Student: How does a nanobody grip a helical surface where greasy side chains lie among acidic ones? The target is a bacterial type II toxin-antitoxin system RelE/ParE family toxin.

Target sequence: MKIVWTQLALADLDAAYNYIAASNPNAAIDIIDHIEKALDQLIKYPEIGQFCRFPGTRELIITRTPFIIPYRVQADQIEILAIIHGARRWSDKL

Starting nanobody: QVQLQESGGGLVQAGGSLRLSCAASGTSLTLSILGWYRQAPGKEREFVATILFSGGTNYADSVKGRFTISRDNAKNTVYLQMNSLKPEDTAVYYCAVDRSRYGDYDYWGQGTQVTVSS

Structure prediction before any mutation:
């Protein structure tokens, strides 16, 4: 089982890093570390995320961060679709 | 084991161009912040450029508009295109990888010499 990043998800990662690093570069690096830790768990437990609004997709909440990762499990790979700021998502759901 | 190997340095006349390459082995660069640094004789190592995961870049003021950092994740390689070179750009150039993994430290290459003659 391997992680595959879409270009959109990598661009979201750039944006998340830049947003945080503008005021706290060490916190921006810590966010990347949290994402890597969460993806290591996702490799072990691909179905740990909840089903989301798109068919065949799940969402992984990155604890201690505001970020949510939509992903898809396909054959022997996990496709990372995006990185979404949870505050925007919560306002849509209310 | 992570290894970084720079190449592409050399002697060039002022106004000329060089392209530096840094190939990594032992790790994937996809989730790494990549950078170039340089050290002139008798000076401290200084920042040149960084590139983020999908291509966001930042440059030292002294090189903006002349240098371009890029990455090729498929080749596990980071590049520095250096145009309009000046004698002040003479230095050993190092590539660096900022590992996002737990407790890991930055990795540095051995460096490649760039000499710009006037």
């Amino acid at each position: 089982m391997k992680i595959v990043w879409t270009q959109l998800a990598l661009a979201d990662l750039d944006a998340a890093y830049n947003y945080i690093a503008a005021s706290n570069p060490n916190a921006a690096i810590d966010i990347i570390d949290h994402i890597e830790k969460a993806l290591d768990q996702l490799i072990k437990y691909p179905e740990i995320g909840q089903f989301c609004r798109f068919p065949g997709t799940r969402e992984l909440i990155i604890t201690r961060t505001p970020f949510i990762i939509p992903y898809r499990v396909q054959a022997d790979q996990i496709e990372i679709l995006a990185i979404i700021h949870g505050a925007r998502r919560w306002s849509d759901k209310l | 084991q992570v290894q970084l190997q720079e190449s592409g340095g050399g002697l060039v006349q002022a106004g000329g161009s060089l392209r530096l390459s840094c190939a990594a082995s032992g790790t994937s660069l996809t989730l790494s912040i990549l950078g170039w640094y340089r050290q002139a004789p008798g000076k401290e190592r200084e920042f040149v450029a960084t590139i983020l995961f999908s291509g966001g870049t930042n440059y030292a003021d002294s090189v903006k508009g002349r240098f371009t950092i890029s990455r090729d994740n498929a080749k596990n390689t980071v590049y520095l295109q250096m145009n309009s070179l000046k004698p002040e750009d003479t230095a050993v150039y190092y590539c660096a990888v900022d590992r996002s993994r737990y407790g890991d430290y930055d990795y540095w290459g051995q460096g490649t010499q760039v000499t710009v003659s006037s």

Tutor: It must cover nonpolar groups while giving any buried carboxylate a partner to replace water. Every structure and outcome here is computed, and none comes from a binding measurement. Numbering runs sequentially along each chain, not by an antibody scheme.

Student: What does the first round's substitution, R101G in CDR3, do?

Tutor: Predicted affinity is about the same, and the starting design remains the baseline. The binder's R101 makes a backbone hydrogen bond with target E36, whereas glycine only grazes target Y17. That bond seems dispensable here.

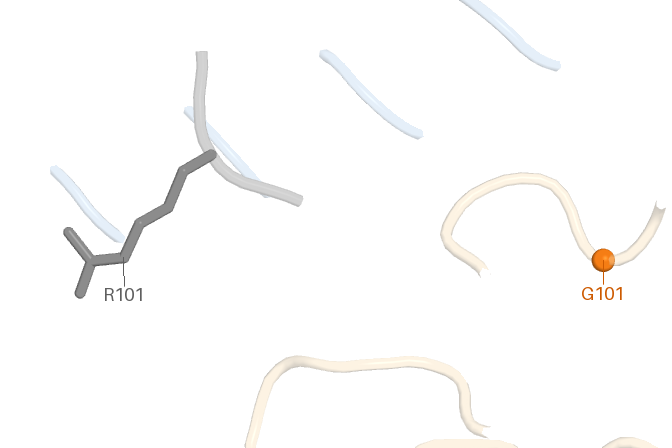
R101G, with the old binder overlaid on the new pose and no target residue near enough to draw; close-ups show old side chains gray, new ones orange and target residues blue. These views use one predicted model apiece and draw its polar contacts as dashes; only those that persist from model to model count as bonds in the text.

Student: What about S32R in CDR1 with G56S in CDR2?

Tutor: A predicted gain, and both enter the baseline. Position 32 has no steady contact before or after, while 56 trades a backbone hydrogen bond to target D14 for a glancing touch. The pose shifts: binder F53 and Y102 gain packing against target D14 and P25 respectively, and binder L52 leaves target Y17. Neither substitution can take sole credit.

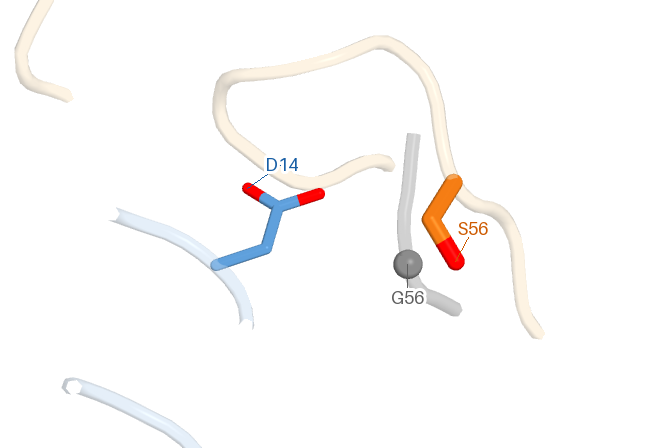
G56S beside target D14.

Student: And L31F in CDR1 with S54L in CDR2?

Tutor: The modelled interaction gets much weaker. In the baseline, L31 rests against target W5 and E36, while S54 touches target L10 and A11 and hydrogen-bonds to Q7 and D14. The variant cannot be placed reliably, so crowding by the larger side chains is only a guess.

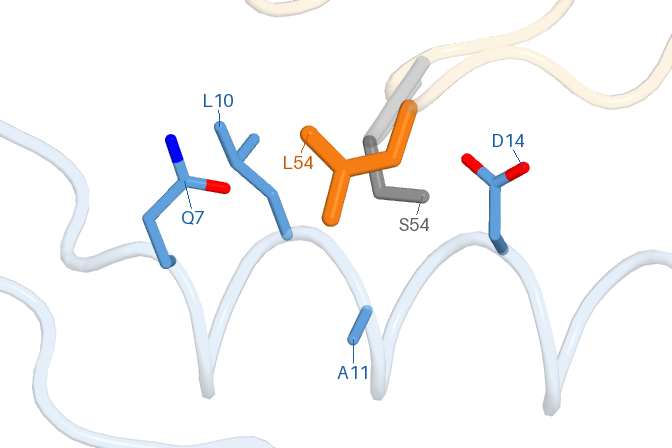
S54L with target Q7, L10, A11 and D14.

Student: How do L52H and F53H fare together in CDR2?

Tutor: They bring a large predicted loss. L52 lies against target D14, and F53 against target L13, D14, Y17 and I32. With histidines, no dependable pose emerges; their polar rings may be poor replacements for this hydrocarbon packing.

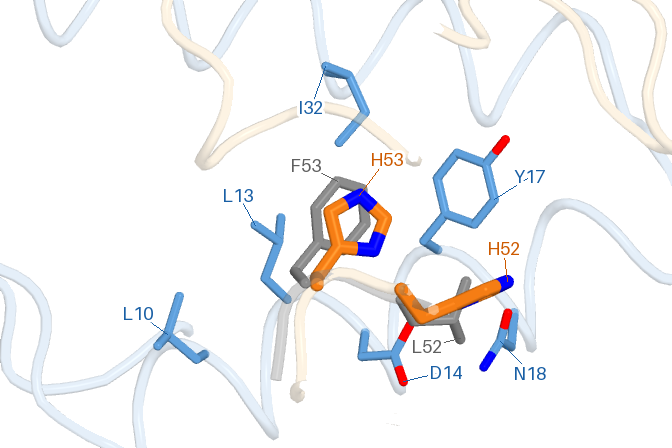
L52H and F53H with target L13, D14, Y17 and I32.

Student: What happens with S54G?

Tutor: This design is predicted to bind much more tightly and becomes the baseline. Glycine gives up serine's packing on target L10 and A11 and its side-chain bond to D14, but keeps backbone bonds to Q7 and D14. Binder G55 and S56 gain backbone bonds to D14, and L52 returns to target Y17, while the packing that F53 and Y102 gained earlier disappears. Glycine probably lets the loop settle around the carboxylate, a natural partner for backbone NH groups.

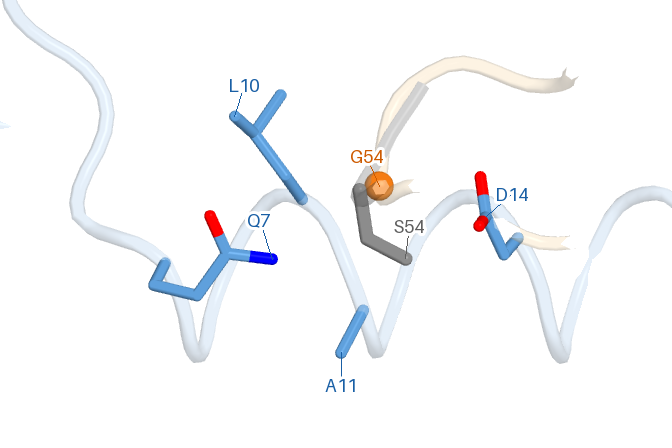
S54G with target Q7, L10, A11 and D14.

Student: What of F53D with S100A in CDR3?

Tutor: The pair is expected to reduce affinity sharply, and leaves no credible pose. S100 only brushes target D33 and E36, whereas F53 covers a hydrophobic patch. Putting an acid there, beside target D14, is the likelier cause, though this round does not isolate it.

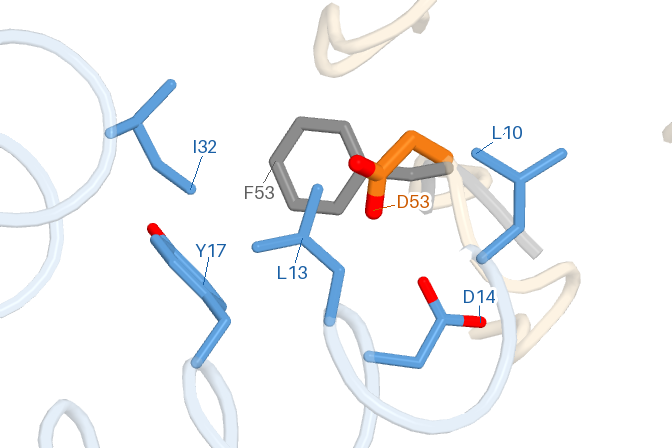
F53D overlaid on the earlier pose, with target L13, D14, Y17 and I32.

Student: And F53W with R101G?

Tutor: A large predicted loss. Tryptophan keeps phenylalanine's contacts and adds packing on target D14. In this baseline, R101 lies against target E36 and forms a salt bridge with D40, and glycine loses both. The earlier neutral result for R101G therefore does not clear it, and either substitution could be responsible.

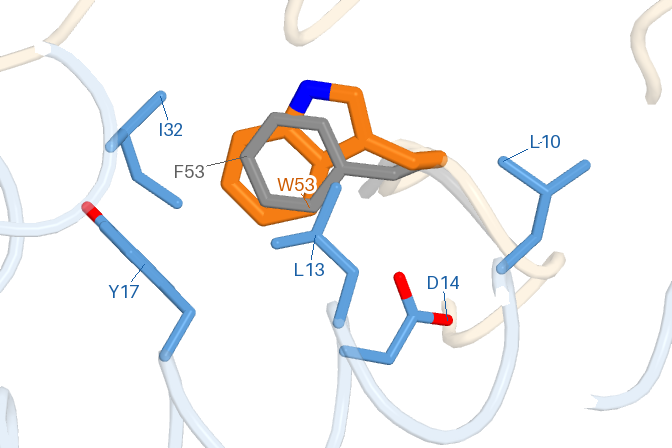
F53W among target L13, D14, Y17 and I32.

Student: What does L31V do alone?

Tutor: It makes the modelled interaction far weaker. Valine still touches target W5 and E36, and binder F53 adds contact with target D14, so the contacts do not explain the drop. Perhaps the shorter, beta-branched side chain fits less snugly.

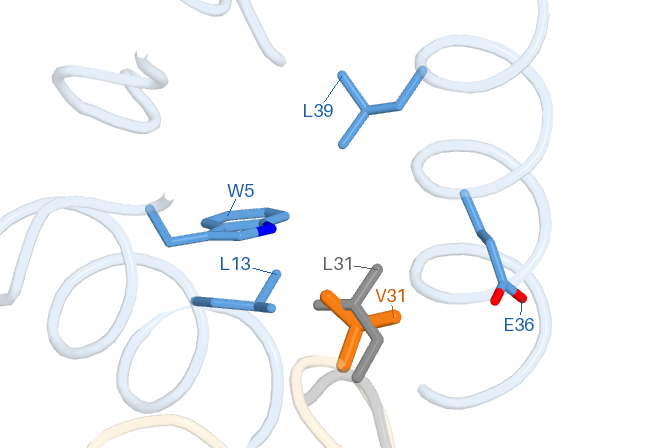
L31V with target W5, L13, E36 and L39.

Student: How about G54R?

Tutor: The nanobody is predicted to bind far more weakly. Glycine's backbone bonds to target Q7 and D14, but with arginine there is no trustworthy pose. The turn may lack room for so long a side chain.

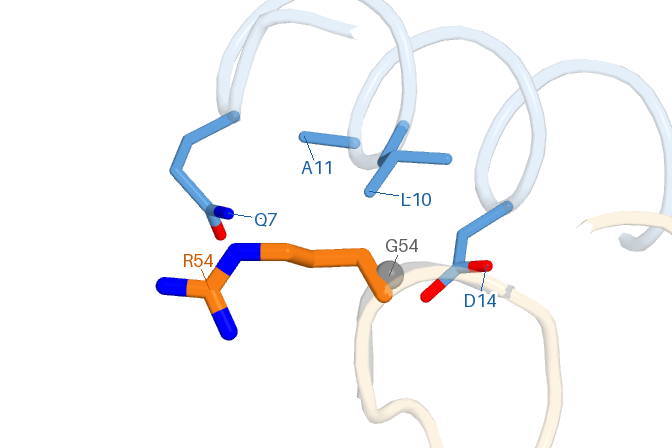
G54R with target Q7, L10, A11 and D14.

Student: And G55R with T57A, both in CDR2?

Tutor: Together they are expected to enhance affinity, and both join the baseline. R55 keeps the backbone bond to target D14, and position 57 makes no steady contact either way. Binder S56 switches a hydrogen bond from target D14 to N18, while G54 loses its bond to target Q7. Positive charge may suit this acidic surface, but R55 shows no salt bridge, and the two effects cannot be separated.

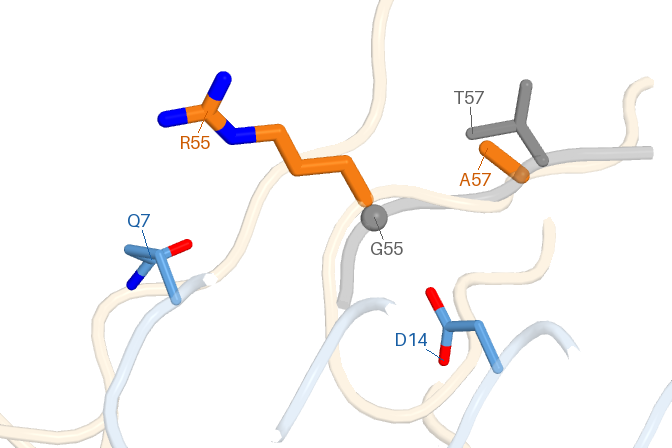
G55R and T57A with target Q7 and D14.

Student: What comes of F53K?

Tutor: A steep predicted loss, with no reliable placement on the toxin. Phenylalanine nestles against target L13, Y17 and I32. Lysine offers no broad nonpolar face, and its charge is probably costly to bury, even near target D14.

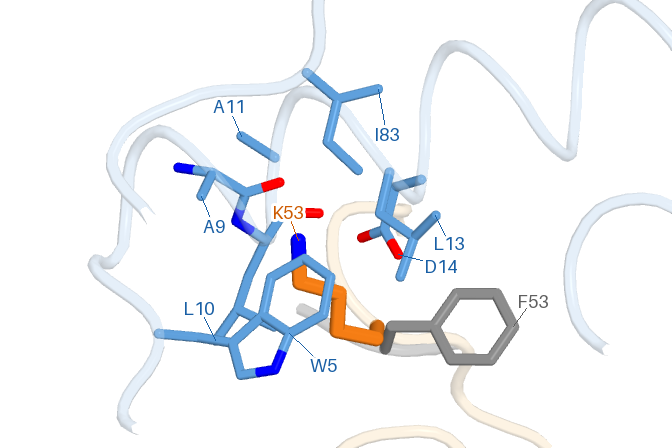
F53K overlaid on the earlier pose, with target residues including L10, L13 and D14.

Student: And R32V?

Tutor: The modelled interaction gets weaker. By this baseline, binder R32 forms a salt bridge with target E36, while valine makes no lasting contact. Losing that charge pair is the likely cost.

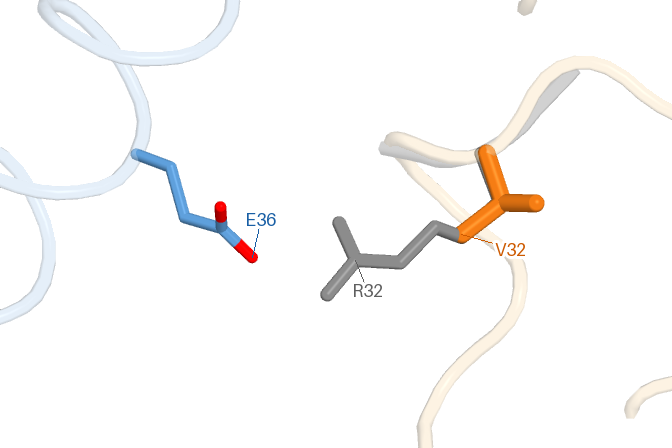
R32V beside target E36.

Student: What about F53Y with G54N?

Tutor: Affinity is expected to fall greatly. The baseline's F53 covers the hydrophobic patch, and both positions make backbone bonds to target D14; the variant finds no convincing pose. The added hydroxyl, the added amide or both could disturb that fit.

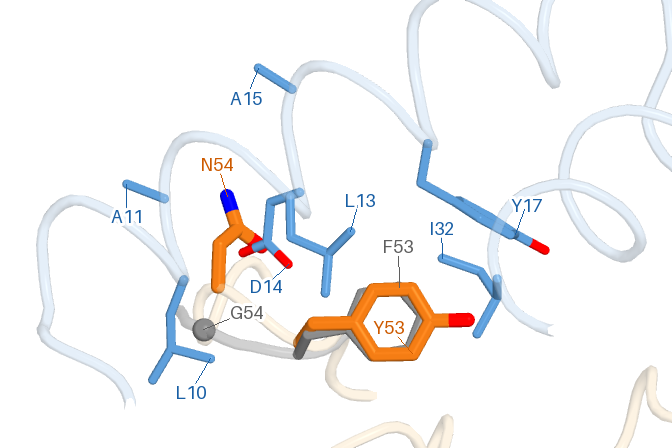
F53Y and G54N overlaid on the earlier pose, with target L10, L13, D14, Y17 and I32.

Student: How does F53W fare with S100Q?

Tutor: This pair is predicted to bind much more weakly. Position 100 skims target I29 either way, and tryptophan again adds packing on target D14. Binder S56 moves its hydrogen bond from target N18 to D14, and R101 meets target I29. Two losing pairs now share F53W, suggesting that the larger ring fits poorly, though neither isolates it.

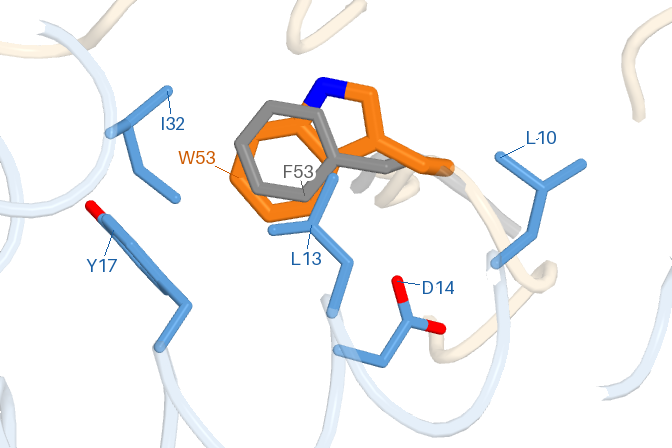
F53W with target L10, L13, D14, Y17 and I32.

Student: What does L52Y give?

Tutor: A predicted loss. Leucine touches target D14 and Y17, whereas tyrosine touches Y17 and N18. Leucine's cover over D14 may matter, since hydrogen bonds tend to be stronger when sheltered from water.

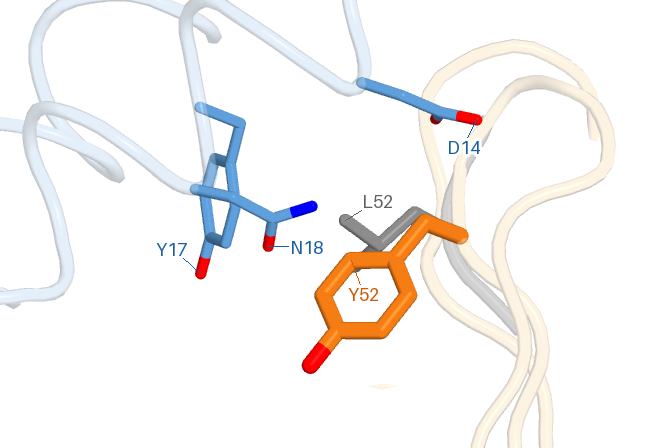
L52Y with target D14, Y17 and N18.

Student: And G54N by itself?

Tutor: It is expected to reduce affinity. Asparagine keeps the backbone bond to target D14 and adds packing on L10 and A11. Binder R99 gains contact with target I29 and a salt bridge to D33, but binder R32 loses its bridge to E36. Added contacts evidently need not help, and the turn may prefer glycine's flexibility. The loss is smaller than with F53Y included, suggesting that tyrosine does harm of its own.

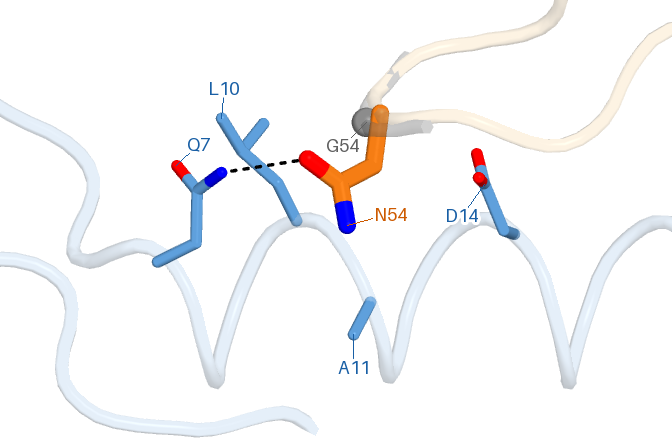
G54N with target Q7, L10, A11 and D14.

Student: What about R32N with F53L?

Tutor: The modelled interaction becomes far weaker, and the pose is uncertain. Asparagine lacks the charge that pairs with target E36, and leucine lacks the ring that meets target L13, Y17 and I32. Both may contribute.

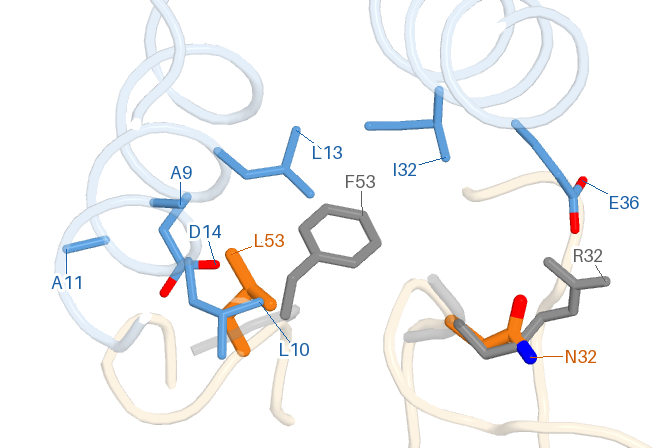
R32N and F53L overlaid on the earlier pose, with target L13, D14, I32 and E36.

Student: And L31H with L52P?

Tutor: A large predicted loss, without a pose to trust. One leucine contacts target W5 and E36, the other D14 and Y17. Histidine adds polarity and proline may distort CDR2, but their shares are unknown.

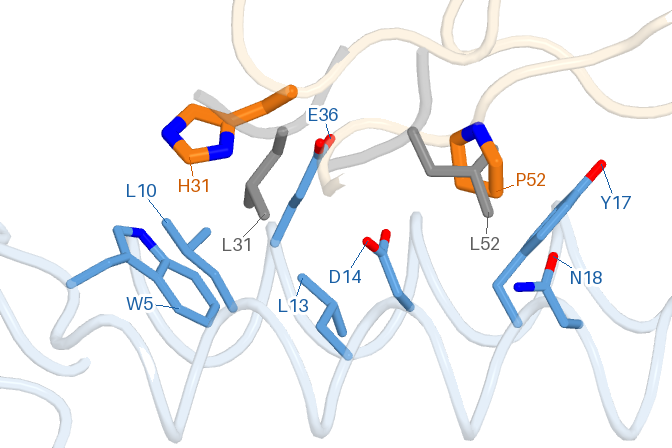
L31H and L52P with target W5, D14, Y17 and E36.

Student: What does L52F do?

Tutor: The variant is predicted to bind more weakly. Phenylalanine keeps contact with target Y17 but loses D14, and binder S56 loses its bond to target N18. Since tyrosine also gives up D14, ring shape seems a likelier problem than the hydroxyl.

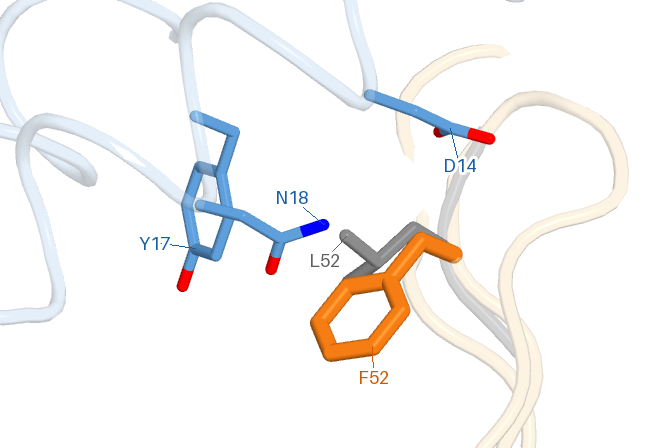
L52F with target D14, Y17 and N18.

Student: Which design is best overall?

Tutor: The baseline carrying S32R, S54G, G55R, G56S and T57A. It is predicted to bind much more tightly than the start, with a confidently modelled interface.

Final sequence: QVQLQESGGGLVQAGGSLRLSCAASGTSLTLRILGWYRQAPGKEREFVATILFGRSANYADSVKGRFTISRDNAKNTVYLQMNSLKPEDTAVYYCAVDRSRYGDYDYWGQGTQVTVSS

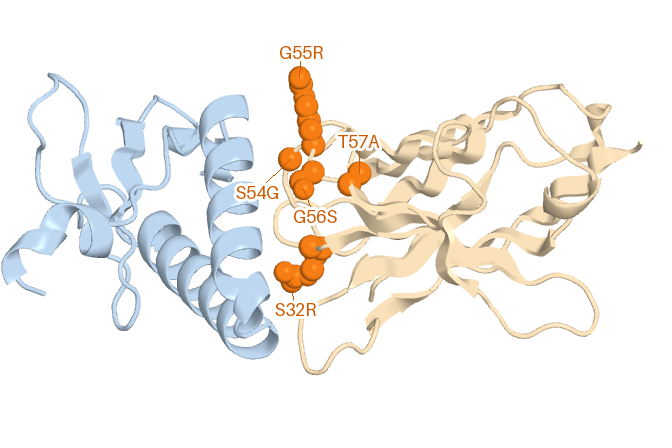
The whole final complex, with the target pale blue, the binder pale orange and side chains that differ from the start as orange spheres.

Student: So what does this target want from a binder?

Tutor: The predictions favor a CDR2 loop whose backbone, from 53 through 56, hydrogen-bonds to target D14, with glycine at 54. They favor phenylalanine at 53 against target L13, Y17 and I32, and leucine at 52 over D14 and Y17. In CDR1, they prefer leucine at 31 against target W5 and E36, and arginine at 32 to pair with E36. Binder T30 and I33 add packing on target W5 and Y17 respectively. Binder S56 also reaches target N18, but like R55 and A57 it is supported only as half of a paired substitution.

The predictions disfavor a side chain at 54, aromatic rings at 52, valine at 31 or 32, and charge at 53. No design replacing F53 holds up, although most carry a second substitution. Close fit appears to matter more here than added bulk.